Designing a minibinder against CsgH

The starting design is an 83-residue minibinder modelled against the β-strands of its target, CsgH from Hymenobacter, a chaperone for curli-like amyloid fiber formation. Nothing here has been made or tested: structures and binding outcomes alike are computed.

Target sequence: MLQGGQAPSAPAACQAYLETRLEGNILTLRGQGQNNTAQPLHLRYELITSRQGQAGTSRNAQSGSVTLVPNHKTTLSQTSFNVSPADHYQVHLRLLDSNNHVLAHDSLLQ

Starting design: MSLVIVLKVPKTKSDKPISLTIDLRKDSEEIKKQIEEALKKSRHLTLTVRSPGSKGPKVLIDTFVIPPDQPDTREEFTLEPPQ

Computed backbone of the complex, before any changes:
Amino acid sequence: MLQGGQAPSAPAACQAYLETRLEGNILTLRGQGQNNTAQPLHLRYELITSRQGQAGTSRNAQSGSVTLVPNHKTTLSQTSFNVSPADHYQVHLRLLDSNNHVLAHDSLLQ
Amino acid sequence: MSLVIVLKVPKTKSDKPISLTIDLRKDSEEIKKQIEEALKKSRHLTLTVRSPGSKGPKVLIDTFVIPPDQPDTREEFTLEPPQ
């Protein structure tokens, strides 16, 4: 049974953006959430980074709650790490509702 | 050796960076305590991690800027040396 009337092709209510900056061998990541609605959105976020390479394996996870301001992009978290040519890494940013359904995501894989 | 740290980050008002050098050969409980104490003082932590068995330092930098109004923010680190 369906509730609400949003058309299937309607733009998403929120979006996740990974902003990246590489300076020398330091990659900096900023996780951002955009609220595309006229109402505050009360969400959870997760920024998960994993890396495998010469220095071993590392995983970092940042998570928390946020209220996204209407029609506004909010910075959620930031992390940075060194990169070398042989490293593999994955970055995932997720915005979740109170039922842990993923509302938006962005990722970077190398 | 594997080091897993999961912290609930307390609210703080300072964003001046605190730098720690972590040696994975050291006691893991002392490493966890160092990181926890640093996060009580600053929202910005820089970690330099040395791999065991390296002739020179191997550096792994994991830097976070935690938004100041997120009292339920959690940090998790999983660090494993190379085989």
């Amino acid at each position: 049974m369906l509730q609400g009337g949003q058309a299937p092709s309607a733009p998403a209510a929120c979006q996740a953006y990974l902003e990246t900056r590489l300076e020398g061998n330091i990659l900096t990541l900023r996780g951002q959430g955009q609220n595309n609605t006229a109402q505050p959105l009360h969400l959870r976020y997760e920024l998960i980074t994993s890396r495998q390479g010469q220095a071993g394996t590392s995983r970092n996870a940042q998570s928390g709650s946020v209220t996204l301001v209407p029609n506004h992009k909010t910075t959620l978290s930031q992390t940075s790490f060194n990169v070398s040519p042989a490293d593999h890494y994955q970055v995932h940013l997720r915005l979740l509702d109170s039922n842990n359904h993923v509302l938006a995501h962005d990722s970077l894989l190398q | 050796m594997s080091l897993v740290i999961v912290l609930k980050v307390p609210k703080t008002k300072s964003d001046k960076p605190i730098s720690l050098t972590i040696d994975l050969r050291k006691d893991s409980e002392e490493i966890k305590k160092q990181i926890e104490e640093a996060l009580k003082k600053s929202r910005h932590l820089t970690l330099t991690v040395r791999s065991p068995g390296s002739k020179g330092p191997k550096v792994l930098i994991d830097t976070f800027v935690i938004p100041p109004d997120q009292p339920d923010t959690r940090e998790e680190f999983t660090l494993e040396p190379p085989q």

Two binder strands pair with the target through backbone hydrogen bonds. On strand 4, T63 and V65 pair with target S80 and Q78, while L60 rests against target R51. On strand 5, R74, E76, T78 and E80 pair with target S63, A61, R59 and T57, and L79 lies against target S58. In the loop between them, D72 reaches target G64 and S65.

Each round mutates the template, meaning the best design so far, and is judged against it. Residues belong to the binder unless marked as the target's.

Round 1. If we make S51T+L60P, do we lose affinity? Prediction: yes, affinity falls. S51's hydrogen bond to the backbone of target A55 disappears, along with L60's packing against target R51 and I61's bond to target N82. Proline fits poorly in a β-strand and may disturb its neighbor, but the two mutations cannot be judged separately. The starting design remains the template.

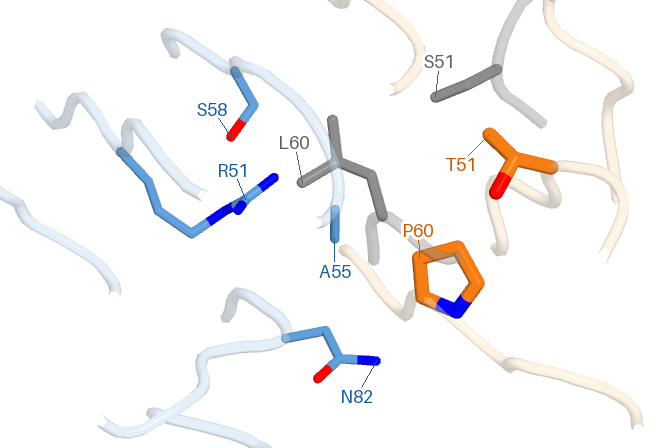
S51T+L60P, with old side chains in gray, new ones in orange, and target R51, A55, S58 and N82 in blue. These views use one predicted model apiece and draw its polar contacts as dashes; a bond that most other predictions lack is treated as absent in the text.

Round 2. What does P82D do to binding? Prediction: nothing notable; binding holds steady. The loop proline rests on target A55 and G56, whereas aspartate finds no lasting partner. The binder shifts, bringing K58 against target A55 and moving D72's hydrogen bonding from target S65 to target S63. These changes may offset one another, and the mutation is not kept.

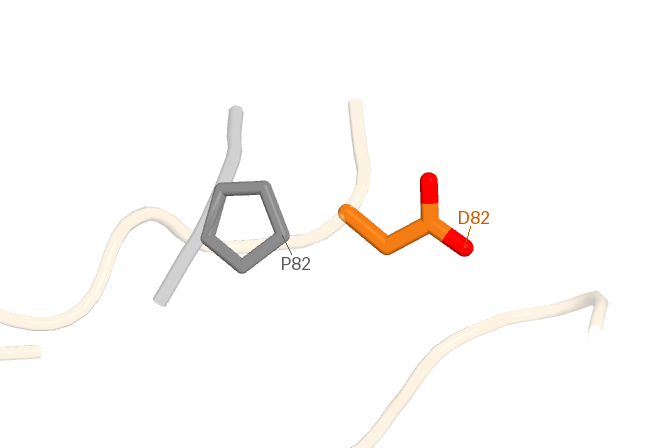
P82D, with the old binder laid onto the new pose and no target residue near enough to draw.

Round 3. Which binds more tightly, the Q70A variant or the template? Prediction: neither; they look equivalent. Loop residue Q70 only brushes target Y45, S65 and V66, and alanine still grazes target S65. Glutamine seems to contribute little in this template, which stays unchanged.

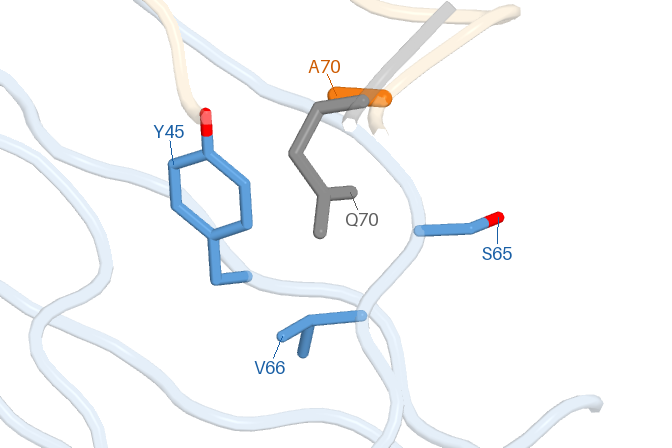
Q70A beside target Y45, S65 and V66.

Round 4. Does the R74T variant outperform the template in binding? Prediction: no, it underperforms. Threonine preserves strand 5's backbone pairing with target S63, but D72 no longer packs against target S65, nor L79 against target S58. The contacts at position 74 itself do not explain the preference. Arginine stays.

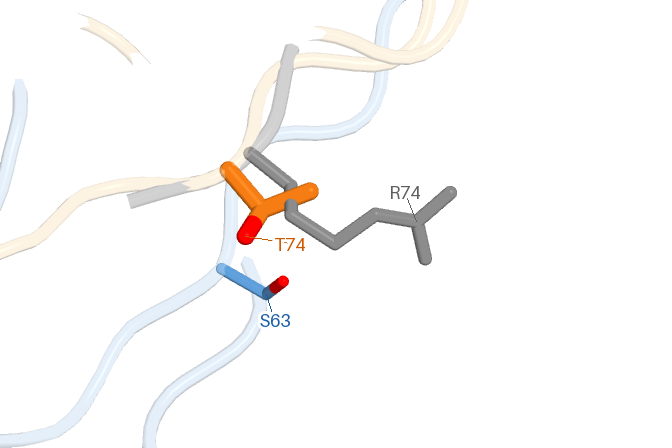
R74T beside target S63.

Round 5. If we make L60D, do we lose affinity? Prediction: yes, it drops. Leucine's packing against target R51 becomes a salt bridge, while neighboring V59 loses its backbone hydrogen bond to target N82. Aspartate is a poor strand former and costly to strip of water, which may outweigh the charge pairing. Leucine stays.

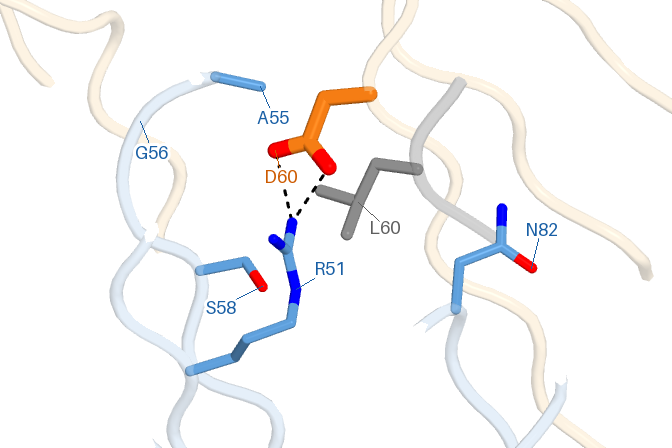
L60D among target R51, A55, G56, S58 and N82.

Round 6. What does L60K do to binding? Prediction: it leaves binding about the same. Lysine gives up the packing on target R51 and pairs its backbone with target N82. Strand 4's bonds rearrange: V59 and I61 release target N82, while D62 gains backbone bonds to target T79 and S80. The new pairing may compensate, so leucine is not the only workable residue, though the template keeps it.

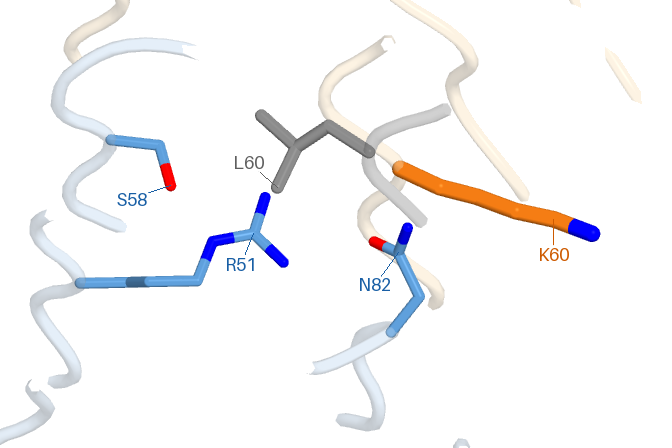
L60K with target R51, S58 and N82.

Round 7. Compare L60F+L79R with the template: which binds more tightly? Prediction: the template does. The leucines on strands 4 and 5 lie against target R51 and S58, respectively. With a bulky ring at one site and a positive charge at the other, the binder cannot be placed reliably, so contacts cannot tell us which mutation matters. Both are dropped.

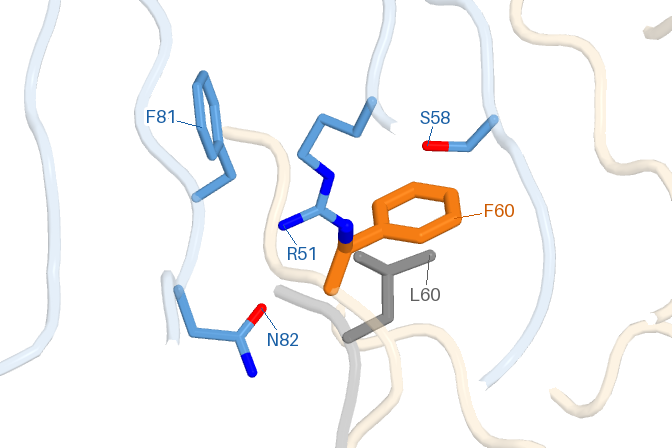
L60F with target R51, S58, F81 and N82.

Round 8. Is it correct to say that T63I+E76D binds better than the template? Prediction: no, it binds far worse. In the template, T63 makes backbone bonds with target T79 and S80, and E76 pairs with target A61 while forming a salt bridge to target R59. Isoleucine removes a hydroxyl and aspartate shortens the acid's reach. Either could matter, but the variant's position is too uncertain to say, and neither is kept.

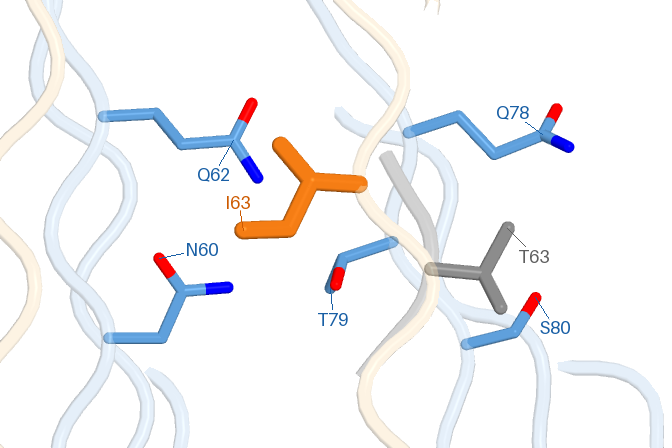
T63I among target N60, Q62, Q78, T79 and S80.

Round 9. Do we lose affinity with L60Q+F77Q? Prediction: yes, it falls sharply. L60 leans on target R51, while F77 on strand 5 only skims target R59 and N60. Making both polar may remove useful hydrophobic surface or unsettle the fold, though no dependable bound arrangement emerges to support either idea. The template stands.

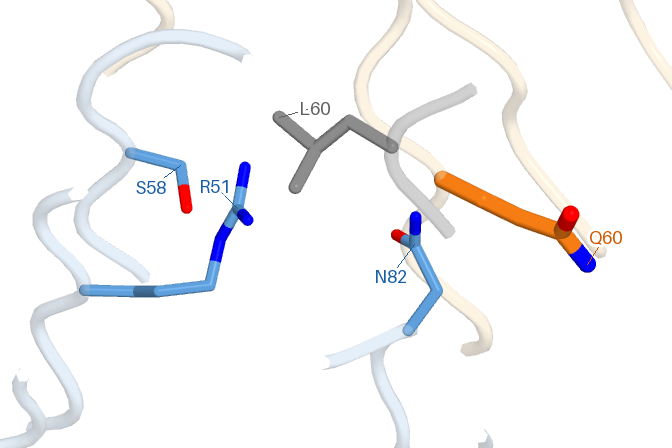
L60Q with target R51, S58 and N82.

Round 10. What does L79E do to binding? Prediction: it weakens binding greatly. Leucine sits against target S58, and the glutamate variant has no well-defined placement. This single mutation shows that position 79 is sensitive. A preference for a nonpolar side chain is a reasonable inference, consistent with round 7, and L79 stays.

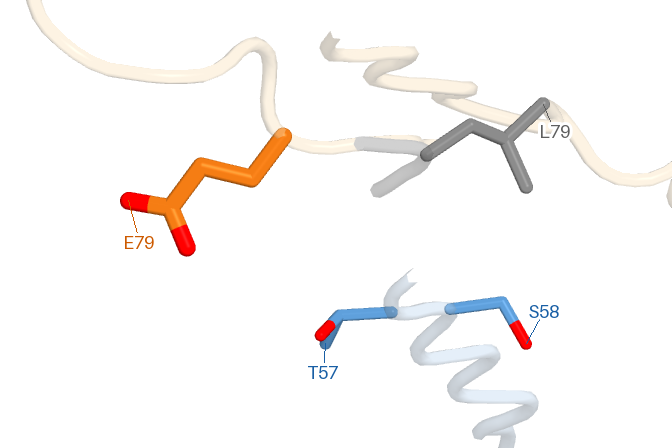
L79E laid onto the earlier design's pose, with target T57 and S58.

Round 11. Which binds more tightly, the P71E variant or the template? Prediction: the P71E variant. Loop residue P71 makes no lasting contact, but glutamate pairs its backbone with target S65, which D72 releases. Unlike proline, glutamate has a backbone NH and more freedom to turn, so the gain may owe more to backbone than to charge. P71E joins the template.

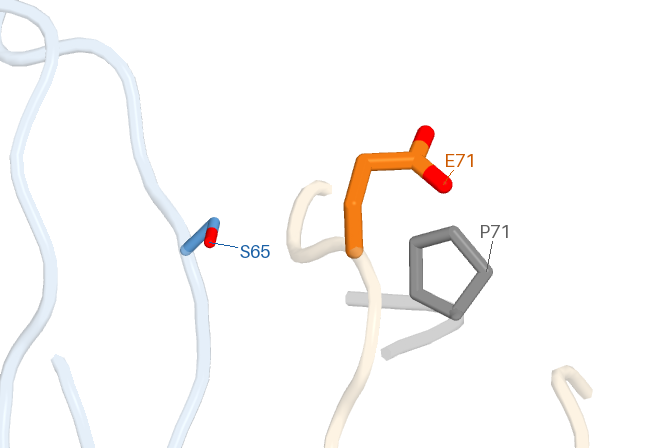
P71E beside target S65.

Round 12. Does P82D outperform this updated template in binding? Prediction: no, the two are on par. Proline's packing against target A55 and G56 gives way to glancing contact with these and target Q54, while E80 gains a hydrogen bond to target T57. The exchange appears even, and P82 stays.

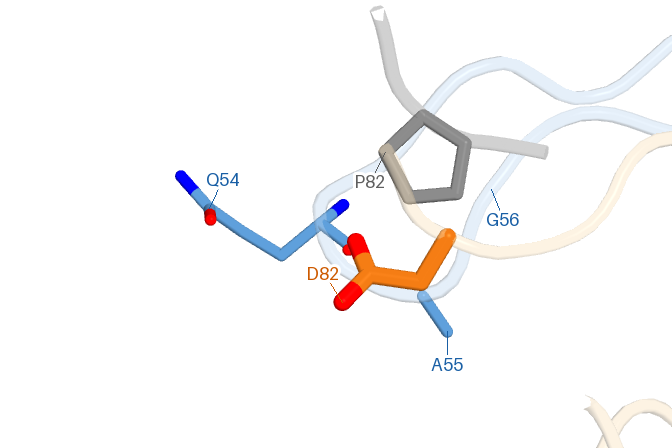
P82D, with the old binder laid onto the new pose, near target Q54, A55 and G56.

Round 13. If we make I66F, do we lose affinity? Prediction: no, we gain it. Isoleucine at this loop position has no regular partner on the target, whereas phenylalanine settles against target Q62. Its longer reach and flat ring plausibly cover the glutamine well enough to outweigh a lost backbone bond between E76 and target N60. I66F is carried forward.

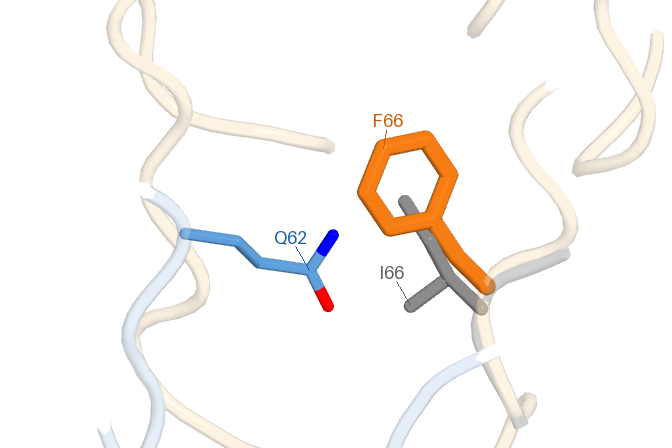
I66F beside target Q62.

Round 14. What does I61P do to binding? Prediction: it weakens binding severely. In this template, I61 both pairs with and packs against target N82, but proline merely brushes target F81 and N82. V59 also loses its bond to target N82, and L60 leaves target A55. Lacking a backbone NH, proline probably breaks the pairing along this part of strand 4. I61 stays.

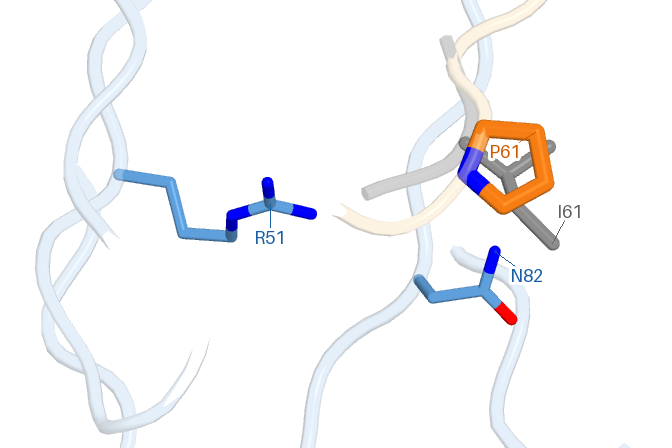
I61P with target R51 and N82.

Round 15. Compare Q70P+P81V with the template: which binds more tightly? Prediction: the variant does. By now Q70 hydrogen-bonds to target Y45 and the backbone of target L76. Proline surrenders both, and P67 and P82 also lose packing, but E71 settles against target S65 and T73 against target Q62. On strand 5, position 81 only grazes target A55 and G56, before and after. Proline may shape the loop, and valine may steady the strand; neither effect is isolated. Both mutations enter the template.

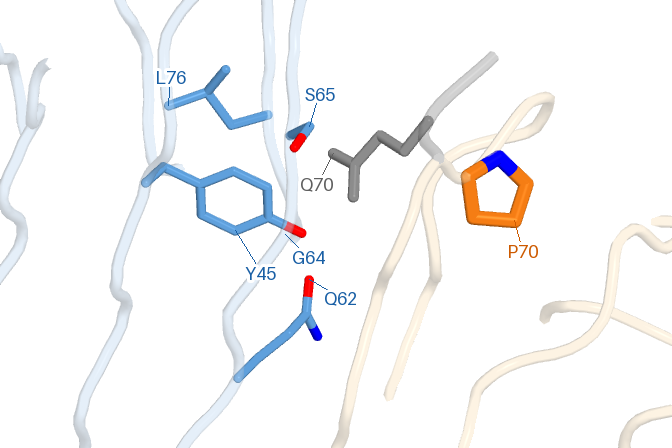
Q70P among target Y45, Q62, G64, S65 and L76.

Round 16. Does P82D bind better than the template as it now stands? Prediction: no, it binds worse. Proline lightly touches target Q54, A55 and G56, while aspartate pairs its backbone with target T57 in a shifted pose. P67 and E76 gain contacts, but E71 loses its hold on target S65 and L60 leaves target G56. Since P82D is neutral in rounds 2 and 12, its cost seems to depend on the surrounding sequence. P82 stays.

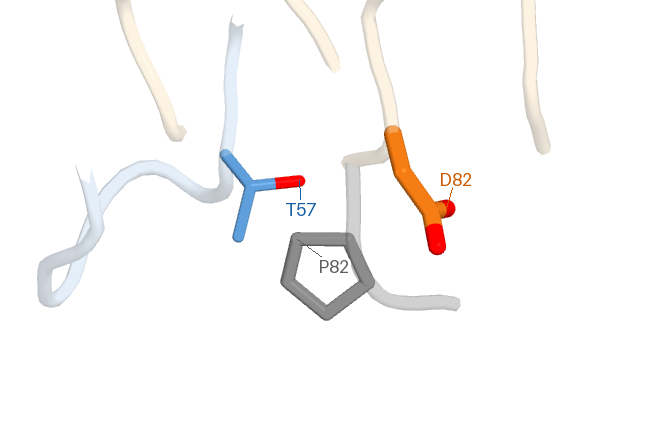
P82D, with the old binder laid onto the new pose, beside target T57.

Round 17. If we make D62R+E75A, do we lose affinity? Prediction: yes, by a large margin. D62 on strand 4 forms a salt bridge with target R51. Arginine keeps a hydrogen bond to target S58 and reaches target T49, N60 and F81, but forfeits that bridge. On strand 5, alanine removes E75's hydrogen bond to target Q62. Charge reversal, the missing bond or both may be responsible, and the template keeps both acids.

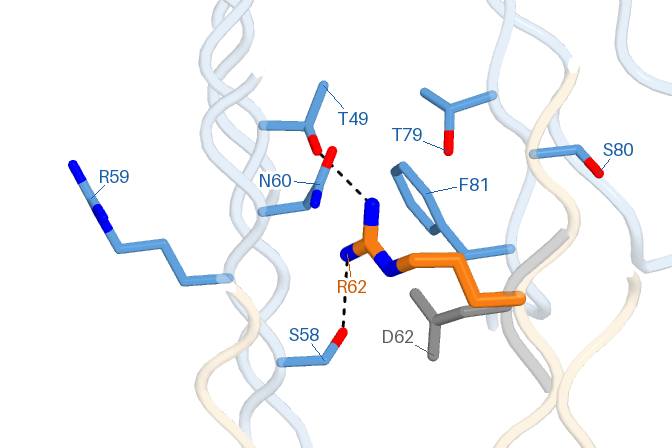
D62R among target residues including T49, S58, N60 and F81.

Round 18. What does Q34K do to binding? Prediction: nothing notable. Position 34 lies in helix 1, where neither glutamine nor lysine keeps contact with the target, so the added charge presumably has little to act on. The mutation is not kept.

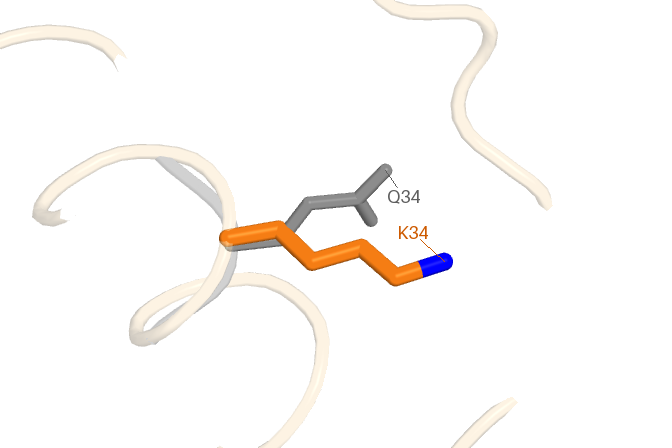
Q34K, with no target residue near enough to draw.

The best design comes from round 15 and carries I66F+Q70P+P71E+P81V. It is predicted to bind far better than the starting design, with a confidently modelled interface.

Final design: MSLVIVLKVPKTKSDKPISLTIDLRKDSEEIKKQIEEALKKSRHLTLTVRSPGSKGPKVLIDTFVFPPDPEDTREEFTLEVPQ

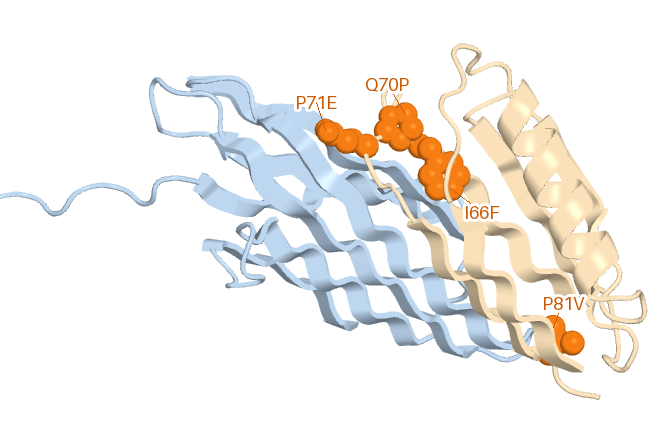
The final complex, with the target in pale blue, the binder in pale orange and side chains changed from the start as orange spheres.

What does CsgH want from a binder? The predictions favor two strands with intact backbone pairing. I61, T63 and V65 pair with target N82, S80 and Q78, while R74, E76, T78 and E80 pair with target S63, A61, R59 and T57. A residue at 71 that can extend this pairing to target S65, as glutamate does, helps.

Around that framework, the predictions favor nonpolar side chains lying against largely polar target residues: I61 on target N82, F66 on target Q62 and L79 on target S58. F64 and F77 also cover target N60 in the final model. Position 60 accepts leucine or lysine. The acids at 62 and 75, facing target R51 and Q62, are favored as a pair, as are proline at 70 and valine at 81.

The predictions argue against proline at 61, aspartate at 60, threonine at 74, glutamate at 79 and, in the final design, aspartate at 82. They also suggest weighing any new salt bridge or hydrogen bond against the backbone pairing and packing that it displaces.